Client: The target is A1AO H+ ATPase subunit F from Thermoplasmatales: MNNICVIGERELITGFKLIGIGDAFEFKDKNDVLRIFNAKKYKYIFLSQSTERYFNENELNILKSSIDPLVIFVPMPGISEEESVFELAKRILGIDIGD

The starting nanobody, numbered sequentially, is: QVQLVESGGGLVQAGGSLRLSCAASGRISSIYEVGWFRQAPGKERDIVAAIKWRSGGTYYADSVKGRFTISRDNAKNTVYLQMNSLKPEDTAVYYCNALVWNRGRGIYENSWGQGTQVTVSS

The two are predicted to dock like this:
């Protein structure tokens, strides 16, 4: 989906890729996030909650107050549970493919 | 619960070195990542360096790359920040932080140390 990207840990982005989100980026540097945010390419940016600690208070206020793009901080389940990340991605995007 | 105790701060001349220590106790198996943060007077608290508990993967802010090294002593459950080539702009209170998995709540939570003052004189 061109309207959505996800940025976070390898396990998180793998889960989002499995349900069809192709613009999934591993978090390495907060400046990459800010560059993507400022480019205004996406309507929705999903960030792993574990990345919050890398931003200062001013940057967090900018990200959390934005409405275009809308930035959503996603809770990350235990890192050893890749299948749980897949189910988390489905729940966040409102996709139920249990059949 | 995880408790963090910092030590090693002090006054040092520019160009000097300090090593900060962060001793972790409690439910240390639930730690995902430990980071060093700093806050100068009148400024926001910013991340300086971090180390992932299991993998040992490290992160450094651009302002400290090449000068600071984060490491962990697994036997002592202690994270170190070796600070070399110190500059007056490194003057701040340095805080240790652990990102800890709370299985009961299904979320990661922050645990903070008390902070240790580092002052770099010109």
């Amino acid at each position: 989906m061109n309207n959505i990207c996800v940025i976070g840990e390898r396990e998180l982005i793998t889960g989002f890729k499995l349900i069809g989100i192709g613009d999934a980026f591993e978090f390495k540097d907060k400046n990459d996030v800010l560059r993507i945010f400022n480019a205004k390419k996406y309507k929705y940016i999903f960030l792993s909650q574990s990345t919050e600690r890398y931003f200062n208070e001013n940057e967090l206020n900018i990200l959390k107050s934005s409405i275009d793009p809308l930035v959503i901080f996603v809770p990350m389940p235990g890192i050893s549970e890749e299948e749980s990340v897949f189910e988390l991605a489905k729940r966040i995007l409102g996709i139920d493919i249990g059949d | 619960q995880v408790q963090l105790v910092e030590s090693g701060g002090g006054l040092v001349q520019a160009g000097g070195s300090l090593r900060l220590s962060c001793a972790a106790s409690g439910r240390i198996s639930s730690i995902y990542e430990v980071g060093w943060f700093r806050q100068a007077p009148g400024k926001e608290r910013d991340i300086v360096a971090a180390i992932k508990w299991r993998s040992g993967g490290t992160y450094y802010a651009d302002s400290v790359k090449g000068r600071f090294t984060i490491s962990r002593d697994n036997a002592k459950n202690t994270v170190y920040l070796q600070m070399n080539s110190l500059k007056p702009e490194d003057t701040a209170v340095y805080y240790c932080n652990a990102l800890v998995w709370n299985r009961g709540r299904g979320i990661y939570e922050n645990s903070w140390g008390q902070g240790t003052q580092v002052t770099v004189s010109s």

Consultant: Every gain, loss or lack of change discussed here is a computational estimate, as is every structure, and none is a measurement.

Client: The first mutant has Y32F and Y108T. Binder Tyr32 in CDR1 grazes target Glu9, and Tyr108 in CDR3 rests on target Met76. Might we expect poorer binding?

Consultant: Yes, poorer binding is expected, with no reliable placement. Threonine may be too small to cover Met76, though either mutation could contribute.

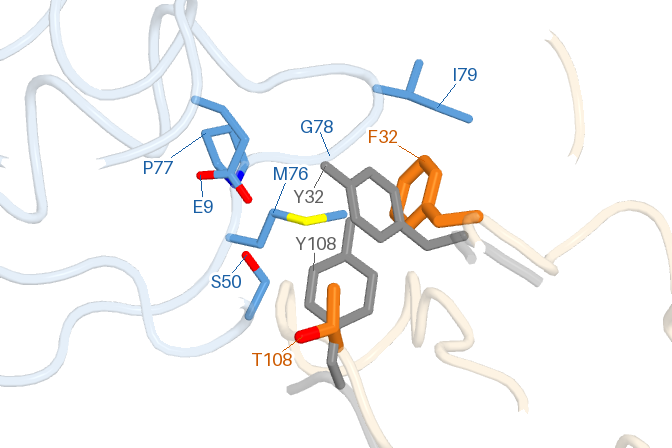
Y108T and Y32F near target Glu9 and Met76, with old side chains gray, new ones orange and target residues blue. The close-ups each come from a single predicted structure, whose polar contacts are dashed; the text counts only contacts that most of the models share.

Client: With V34Y, G35W and A50Y, which way does predicted binding move? Binder Val34 and Gly35 brush target Arg53, and Ala50 brushes target Tyr54.

Consultant: Sharply downward, and the pose is uncertain. Such large rings probably crowd these small sites.

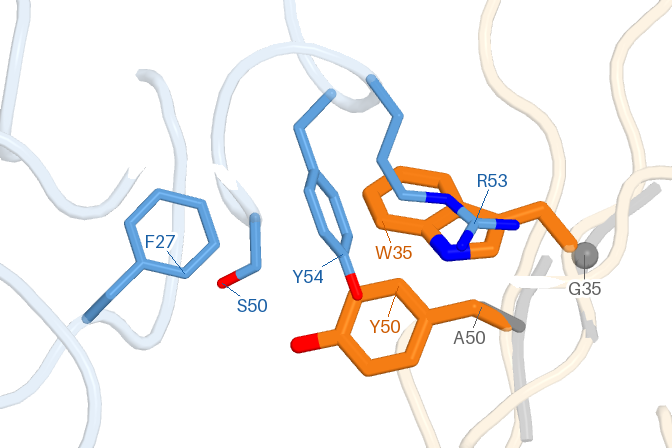
G35W and A50Y overlaid on the parent pose, near target Arg53 and Tyr54.

Client: Y32V and A50V alter light contacts with target Glu9 and Tyr54. True or false: predicted binding falls below that of the parent sequence.

Consultant: True, it falls. With no dependable pose, the cause is unclear.

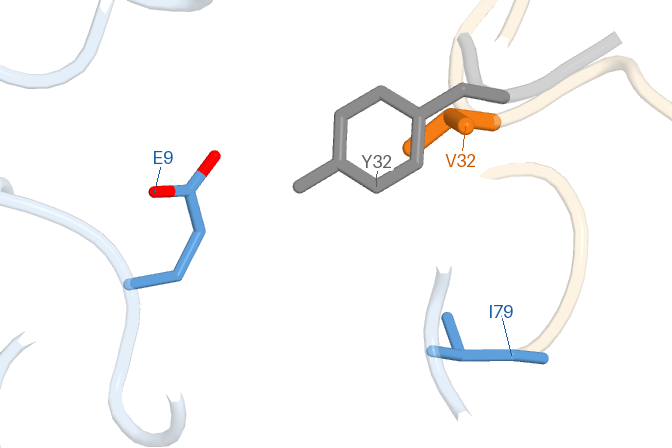
Y32V near target Glu9 and Ile79.

Client: Do Y32H, E33L and N97S strengthen the predicted hold? Binder Tyr32 skims target Glu9, Glu33 salt-bridges target Arg53 and hydrogen-bonds target Tyr54, and Asn97 hydrogen-bonds that arginine.

Consultant: No, it gets far weaker, without a settled pose. Leucine cannot replace those polar bonds, and serine may not reach.

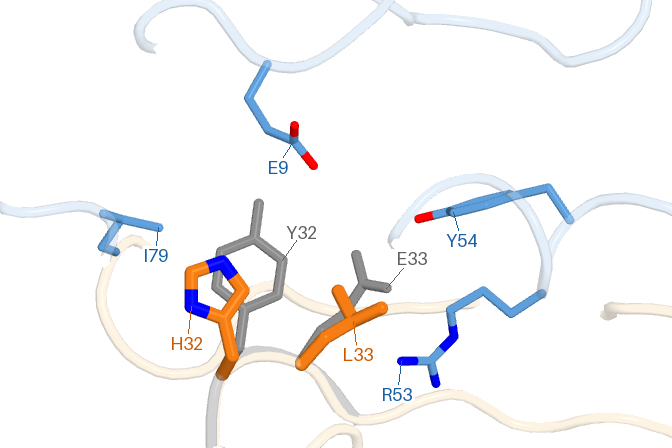
Y32H and E33L overlaid on the parent pose, near target Glu9, Arg53 and Tyr54.

Client: Would R54V, L99F and Y108W loosen the modelled grip? Binder Arg54 in CDR2 grazes target Ile79, Leu99 in CDR3 meets target Ser50 and Arg53, and Tyr108 meets target Met76.

Consultant: No, it tightens greatly, and this becomes the parent sequence. In a shifted pose, Phe99 adds target Gln49 and Met76. Trp108 covers target Gln49, Met76 and Ile79 and hydrogen-bonds the backbone of Met76 and Pro77. Val54 has no steady partner. The larger rings plausibly fill this surface better, but credit is shared.

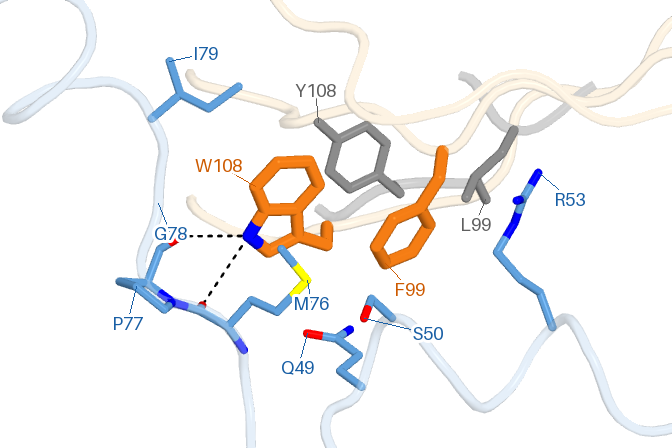
Y108W and L99F near target Gln49, Arg53, Met76 and Pro77.

Client: Binder Trp53 and Arg103 make no lasting contact. Should we expect poorer binding from W53M and R103Y?

Consultant: No, predicted binding is similar, so the parent sequence stays. Tyr103 reaches target Ile79, Ser80 and Glu81 without evident benefit, and Met53 remains unengaged.

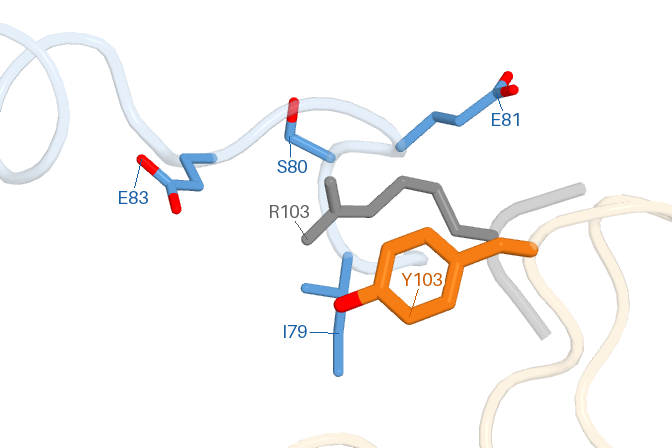
R103Y near target Ile79, Ser80 and Glu81.

Client: Where do Y32F and W53M take predicted binding? Binder Tyr32 now lies against target Met76, while Trp53 has no regular partner.

Consultant: It stays about flat, and neither is kept. Phe32 adds target Ala89, Ile92 and Leu93, but binder Trp108 loses target Gln49 and its bond to Met76, perhaps cancelling the gain.

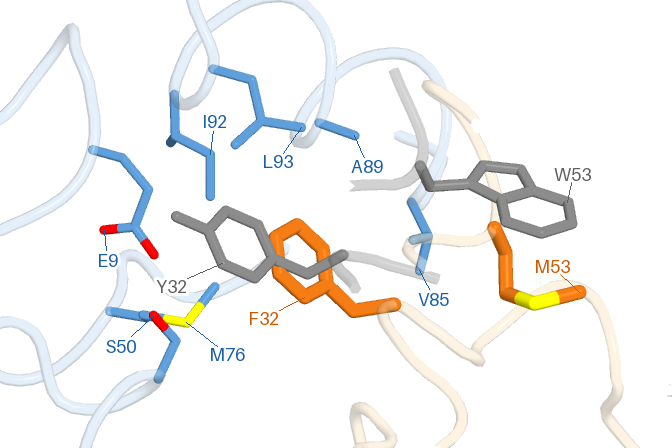
Y32F and W53M, with target Met76, Ala89, Ile92 and Leu93.

Client: Binder Ser30 brushes target Ile79, Tyr59 in CDR2 contacts target Asp29 and Tyr54, and Arg103 is free. True or false: S30P, Y59F and R103N reduce predicted binding.

Consultant: True, it drops. Pro30 settles against Ile79, but Phe59 loses Asp29, and binder Asp46 loses a hydrogen bond to target Asn56. The tyrosine hydroxyl may suit this polar edge.

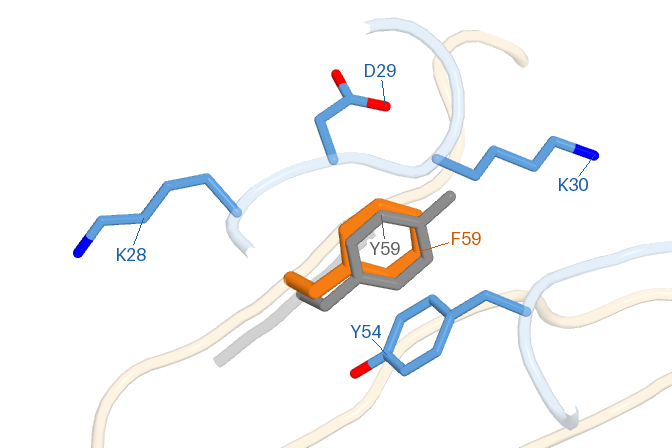
Y59F near target Asp29 and Tyr54.

Client: Do R27M, V34S and Y59D firm up the modelled hold? Binder Arg27 is unengaged, Val34 skims target Arg53, and Tyr59 meets target Asp29 and Tyr54.

Consultant: No, it is much weaker, with no trustworthy pose. Asp59 would remove a ring and put negative charge near Asp29, a possible cause.

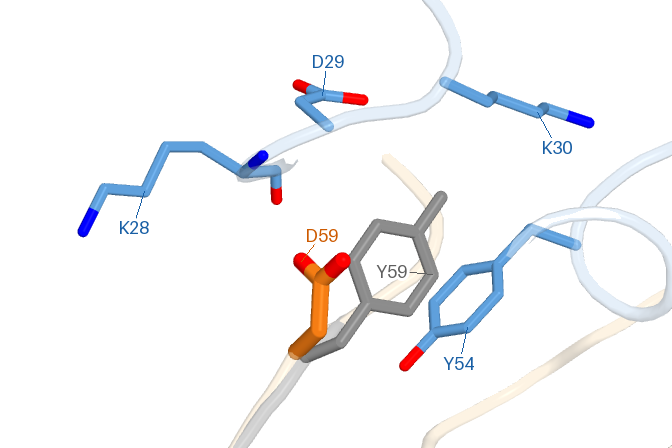
Y59D overlaid on the parent pose, near target Asp29 and Tyr54.

Client: Would Y32F with S55G cost any predicted grip? Binder Tyr32 touches target Met76, and Ser55 nothing consistently.

Consultant: No, the predicted grip tightens, giving a new parent sequence. Phe32 contacts target Glu9, Ser50, Met76, Ala89, Ile92 and Leu93, while binder Lys52 and Val54 join the same helix as those last three. Gly55 only grazes target Ile95. Phenylalanine suits this greasy patch, but it made no net gain alongside W53M, so glycine's flexibility may help.

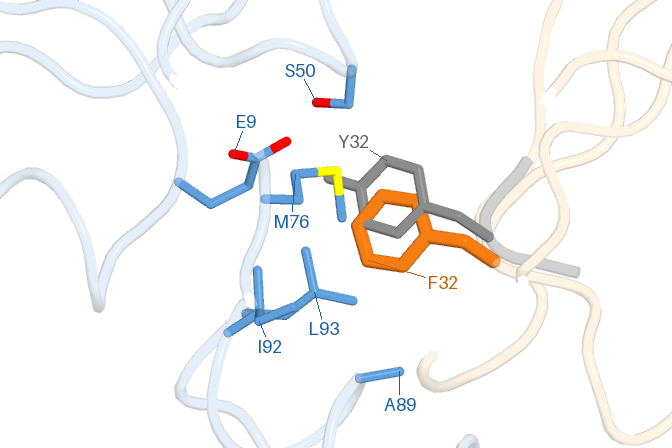
Y32F near target Met76, Ala89, Ile92 and Leu93.

Client: Binder Phe99 touches target Gln49, Ser50, Arg53 and Met76; Trp108 touches Met76 and bonds to the target's Pro77 backbone. Is poorer binding expected with F99L and W108Y?

Consultant: Yes, far poorer binding is expected. The pose shifts, Leu99 keeps only Ser50 and Arg53, and binder Phe32 leaves target Ala89, Ile92 and Leu93. Tyr108 bonds to Gln49 and Met76, apparently without compensating.

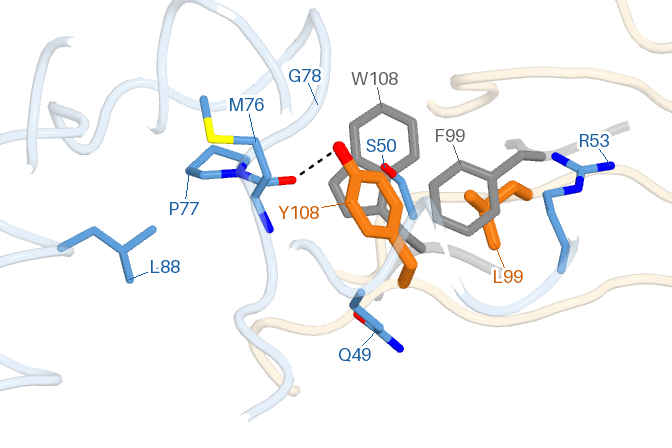
W108Y and F99L near target Gln49, Arg53 and Met76.

Client: How does predicted binding move with E33M and Y59W? Binder Glu33 bonds to target Arg53 and Tyr54, and Tyr59 lies against target Asp29 and Tyr54.

Consultant: Steeply downward, with placement unresolved. Losing the salt bridge is a likely cause, though tryptophan may also fit badly.

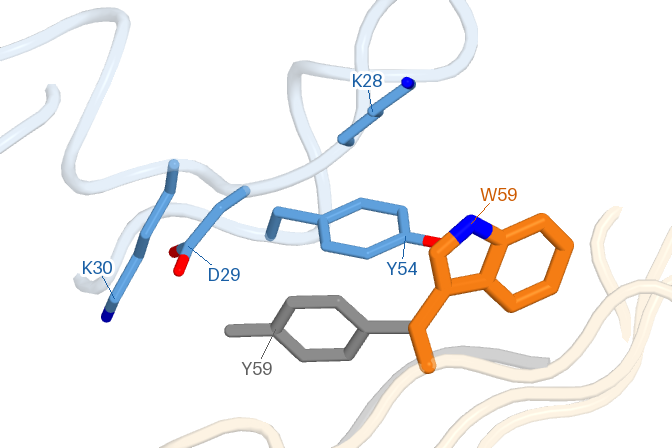
Y59W overlaid on the parent pose, near target Asp29 and Tyr54.

Client: Binder Ser30 grazes target Val85, and Phe99 spans target Gln49, Ser50, Arg53 and Met76. True or false: S30T with F99L lowers predicted binding.

Consultant: True, it is lower. Thr30 just brushes target Ile79, Leu99 loses Gln49 and Arg53, and binder Phe32 again leaves the helix. Leucine seems too small to span this site.

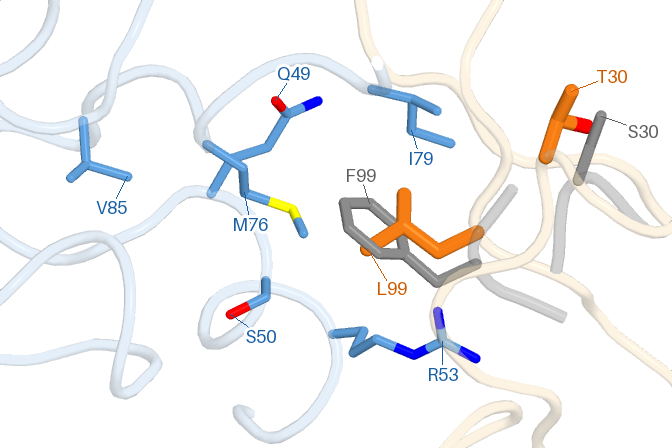
F99L and S30T near target Gln49, Arg53, Met76 and Ile79.

Client: Do I28T, R103Y and I107R strengthen computed binding? Neither binder isoleucine has a steady contact, and Arg103 skims target Ile79, Ser80 and Glu83.

Consultant: No, it weakens. Tyr103 meets only Ile79, and binder Phe32 slips off the helix. Thr28 and Arg107 stay unengaged, so the contacts do not reveal which mutation is responsible.

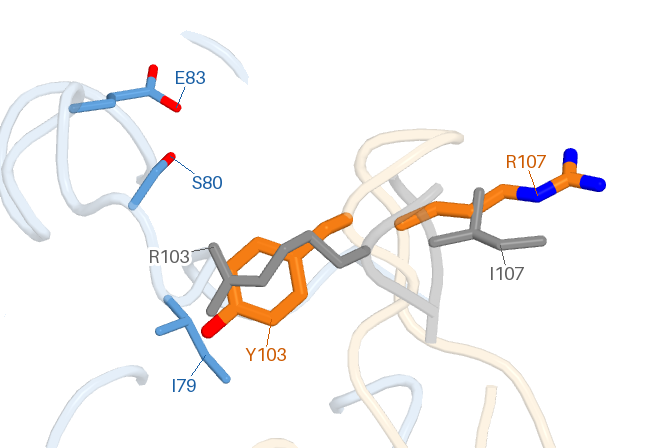
R103Y and I107R, with target Ile79, Ser80 and Glu83.

Client: Would V54A with F99L loosen the modelled grip? Binder Val54 rests on target Phe86 and Ala89, and Phe99 on target Gln49, Ser50, Arg53 and Met76.

Consultant: Yes, it loosens greatly. Ala54 loses its partners, Leu99 keeps only Ser50 and Met76, and binder Phe32 leaves the helix. Both mutations probably sacrifice useful hydrophobic bulk.

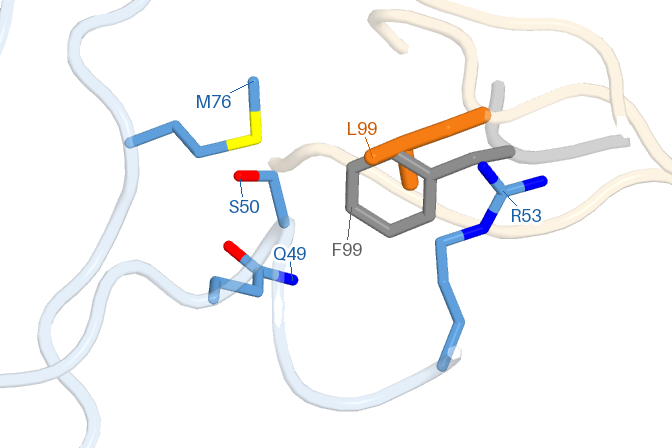
F99L near target Gln49, Ser50, Arg53 and Met76.

Client: Might Y59N, W108M and N110W be expected to bind more poorly? Binder Tyr59 meets target Asp29 and Tyr54, Trp108 target Met76 and Pro77, and Asn110 hydrogen-bonds target Arg53.

Consultant: Yes, much poorer binding is expected, with no convincing pose. Lost rings and a bulky replacement for an arginine partner could all contribute.

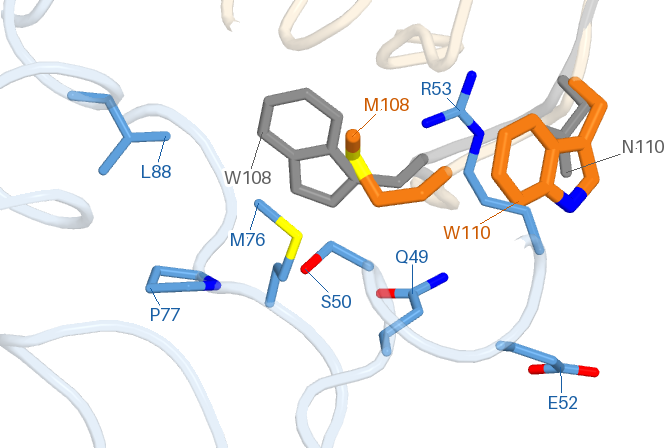
W108M and N110W overlaid on the parent pose, near target Arg53, Met76 and Pro77.

Client: Which way do N97D, F99K and W108G send predicted binding? Binder Asn97 bonds to target Arg53, Phe99 lies against it, and both Phe99 and Trp108 cover target Met76.

Consultant: Far downward, and the pose is unreliable. Aspartate might suit Arg53, but lysine could repel it, and glycine leaves nothing to cover Met76.

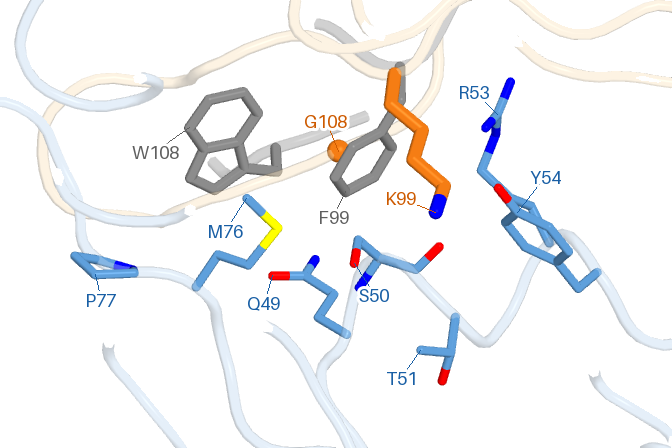
F99K and W108G overlaid on the parent pose, near target Arg53 and Met76.

Client: Binder Phe32 sits in the target's Met76 and Leu93 patch, Glu33 salt-bridges target Arg53, and Val34 grazes it. True or false: F32W, E33V and V34W diminish predicted binding.

Consultant: True, by a wide margin, with no clear placement. Valine forfeits the salt bridge, and the tryptophans may overcrowd CDR1.

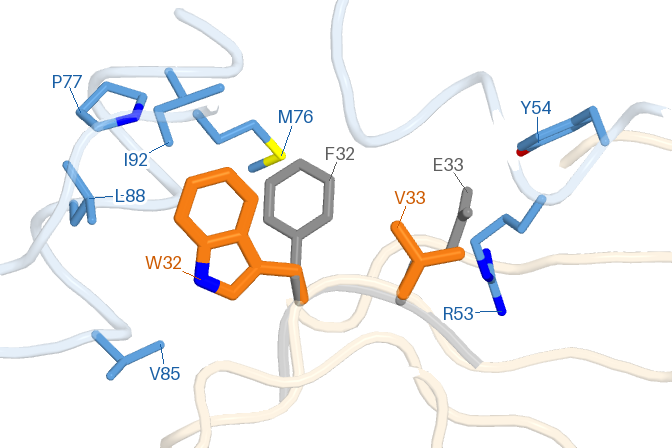
F32W and E33V overlaid on the parent pose, near target Arg53, Tyr54 and Met76.

Client: Do W53M and R103Y strengthen the predicted hold on this parent sequence? Binder Trp53 is unengaged, and Arg103 brushes target Ile79, Ser80 and Glu83.

Consultant: Yes, it strengthens, and both are kept. Met53 stays free, while Tyr103 lies along target Ile79, Ser80 and Glu81 and hydrogen-bonds the Glu83 backbone. Binder Arg27 gains a salt bridge to Glu81, and Trp101 a bond to the Ile79 backbone. This pair was neutral earlier, so its benefit seems to depend on Y32F, S55G or both.

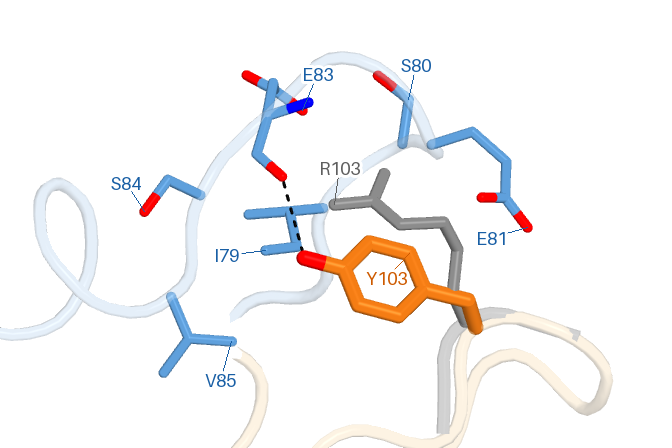
R103Y near target Ile79, Ser80, Glu81 and Glu83.

Client: Which design comes out best overall?

Consultant: That last mutant, predicted to bind far better than the start. It carries Y32F, W53M, R54V, S55G, L99F, R103Y and Y108W: QVQLVESGGGLVQAGGSLRLSCAASGRISSIFEVGWFRQAPGKERDIVAAIKMVGGGTYYADSVKGRFTISRDNAKNTVYLQMNSLKPEDTAVYYCNAFVWNYGRGIWENSWGQGTQVTVSS

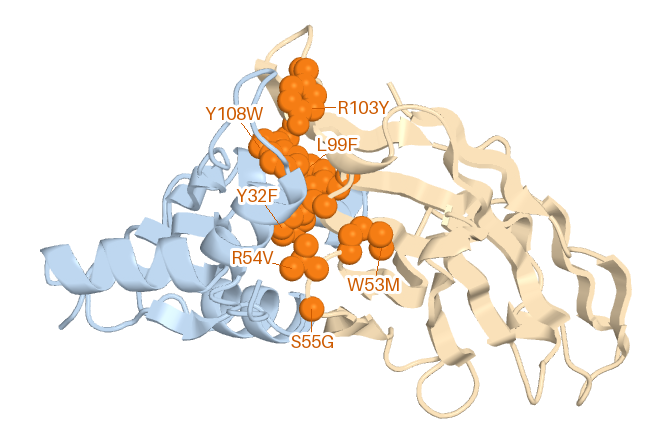
The final complex, with the target pale blue, the binder pale orange and the changed side chains as orange spheres.

Client: What does this target want from a binder?

Consultant: The predictions favor polar partners for target Arg53, namely binder Glu33, Asn97 and Asn110, with Tyr59 against target Asp29 and Tyr54. They favor large aromatics, Phe99 and Trp108, over target Gln49 and Met76, and hydrophobic Phe32 and Val54 on the helix bearing target Ala89. In that setting, Tyr103 suits the target's loop from Ile79 to Glu83.

Since the mutations came in groups, individual roles remain inferences. Still, the predictions argue against removing the charge at binder position 33, shrinking 99 or 108, replacing Tyr59, or forcing bulky rings into 34, 35 and 50.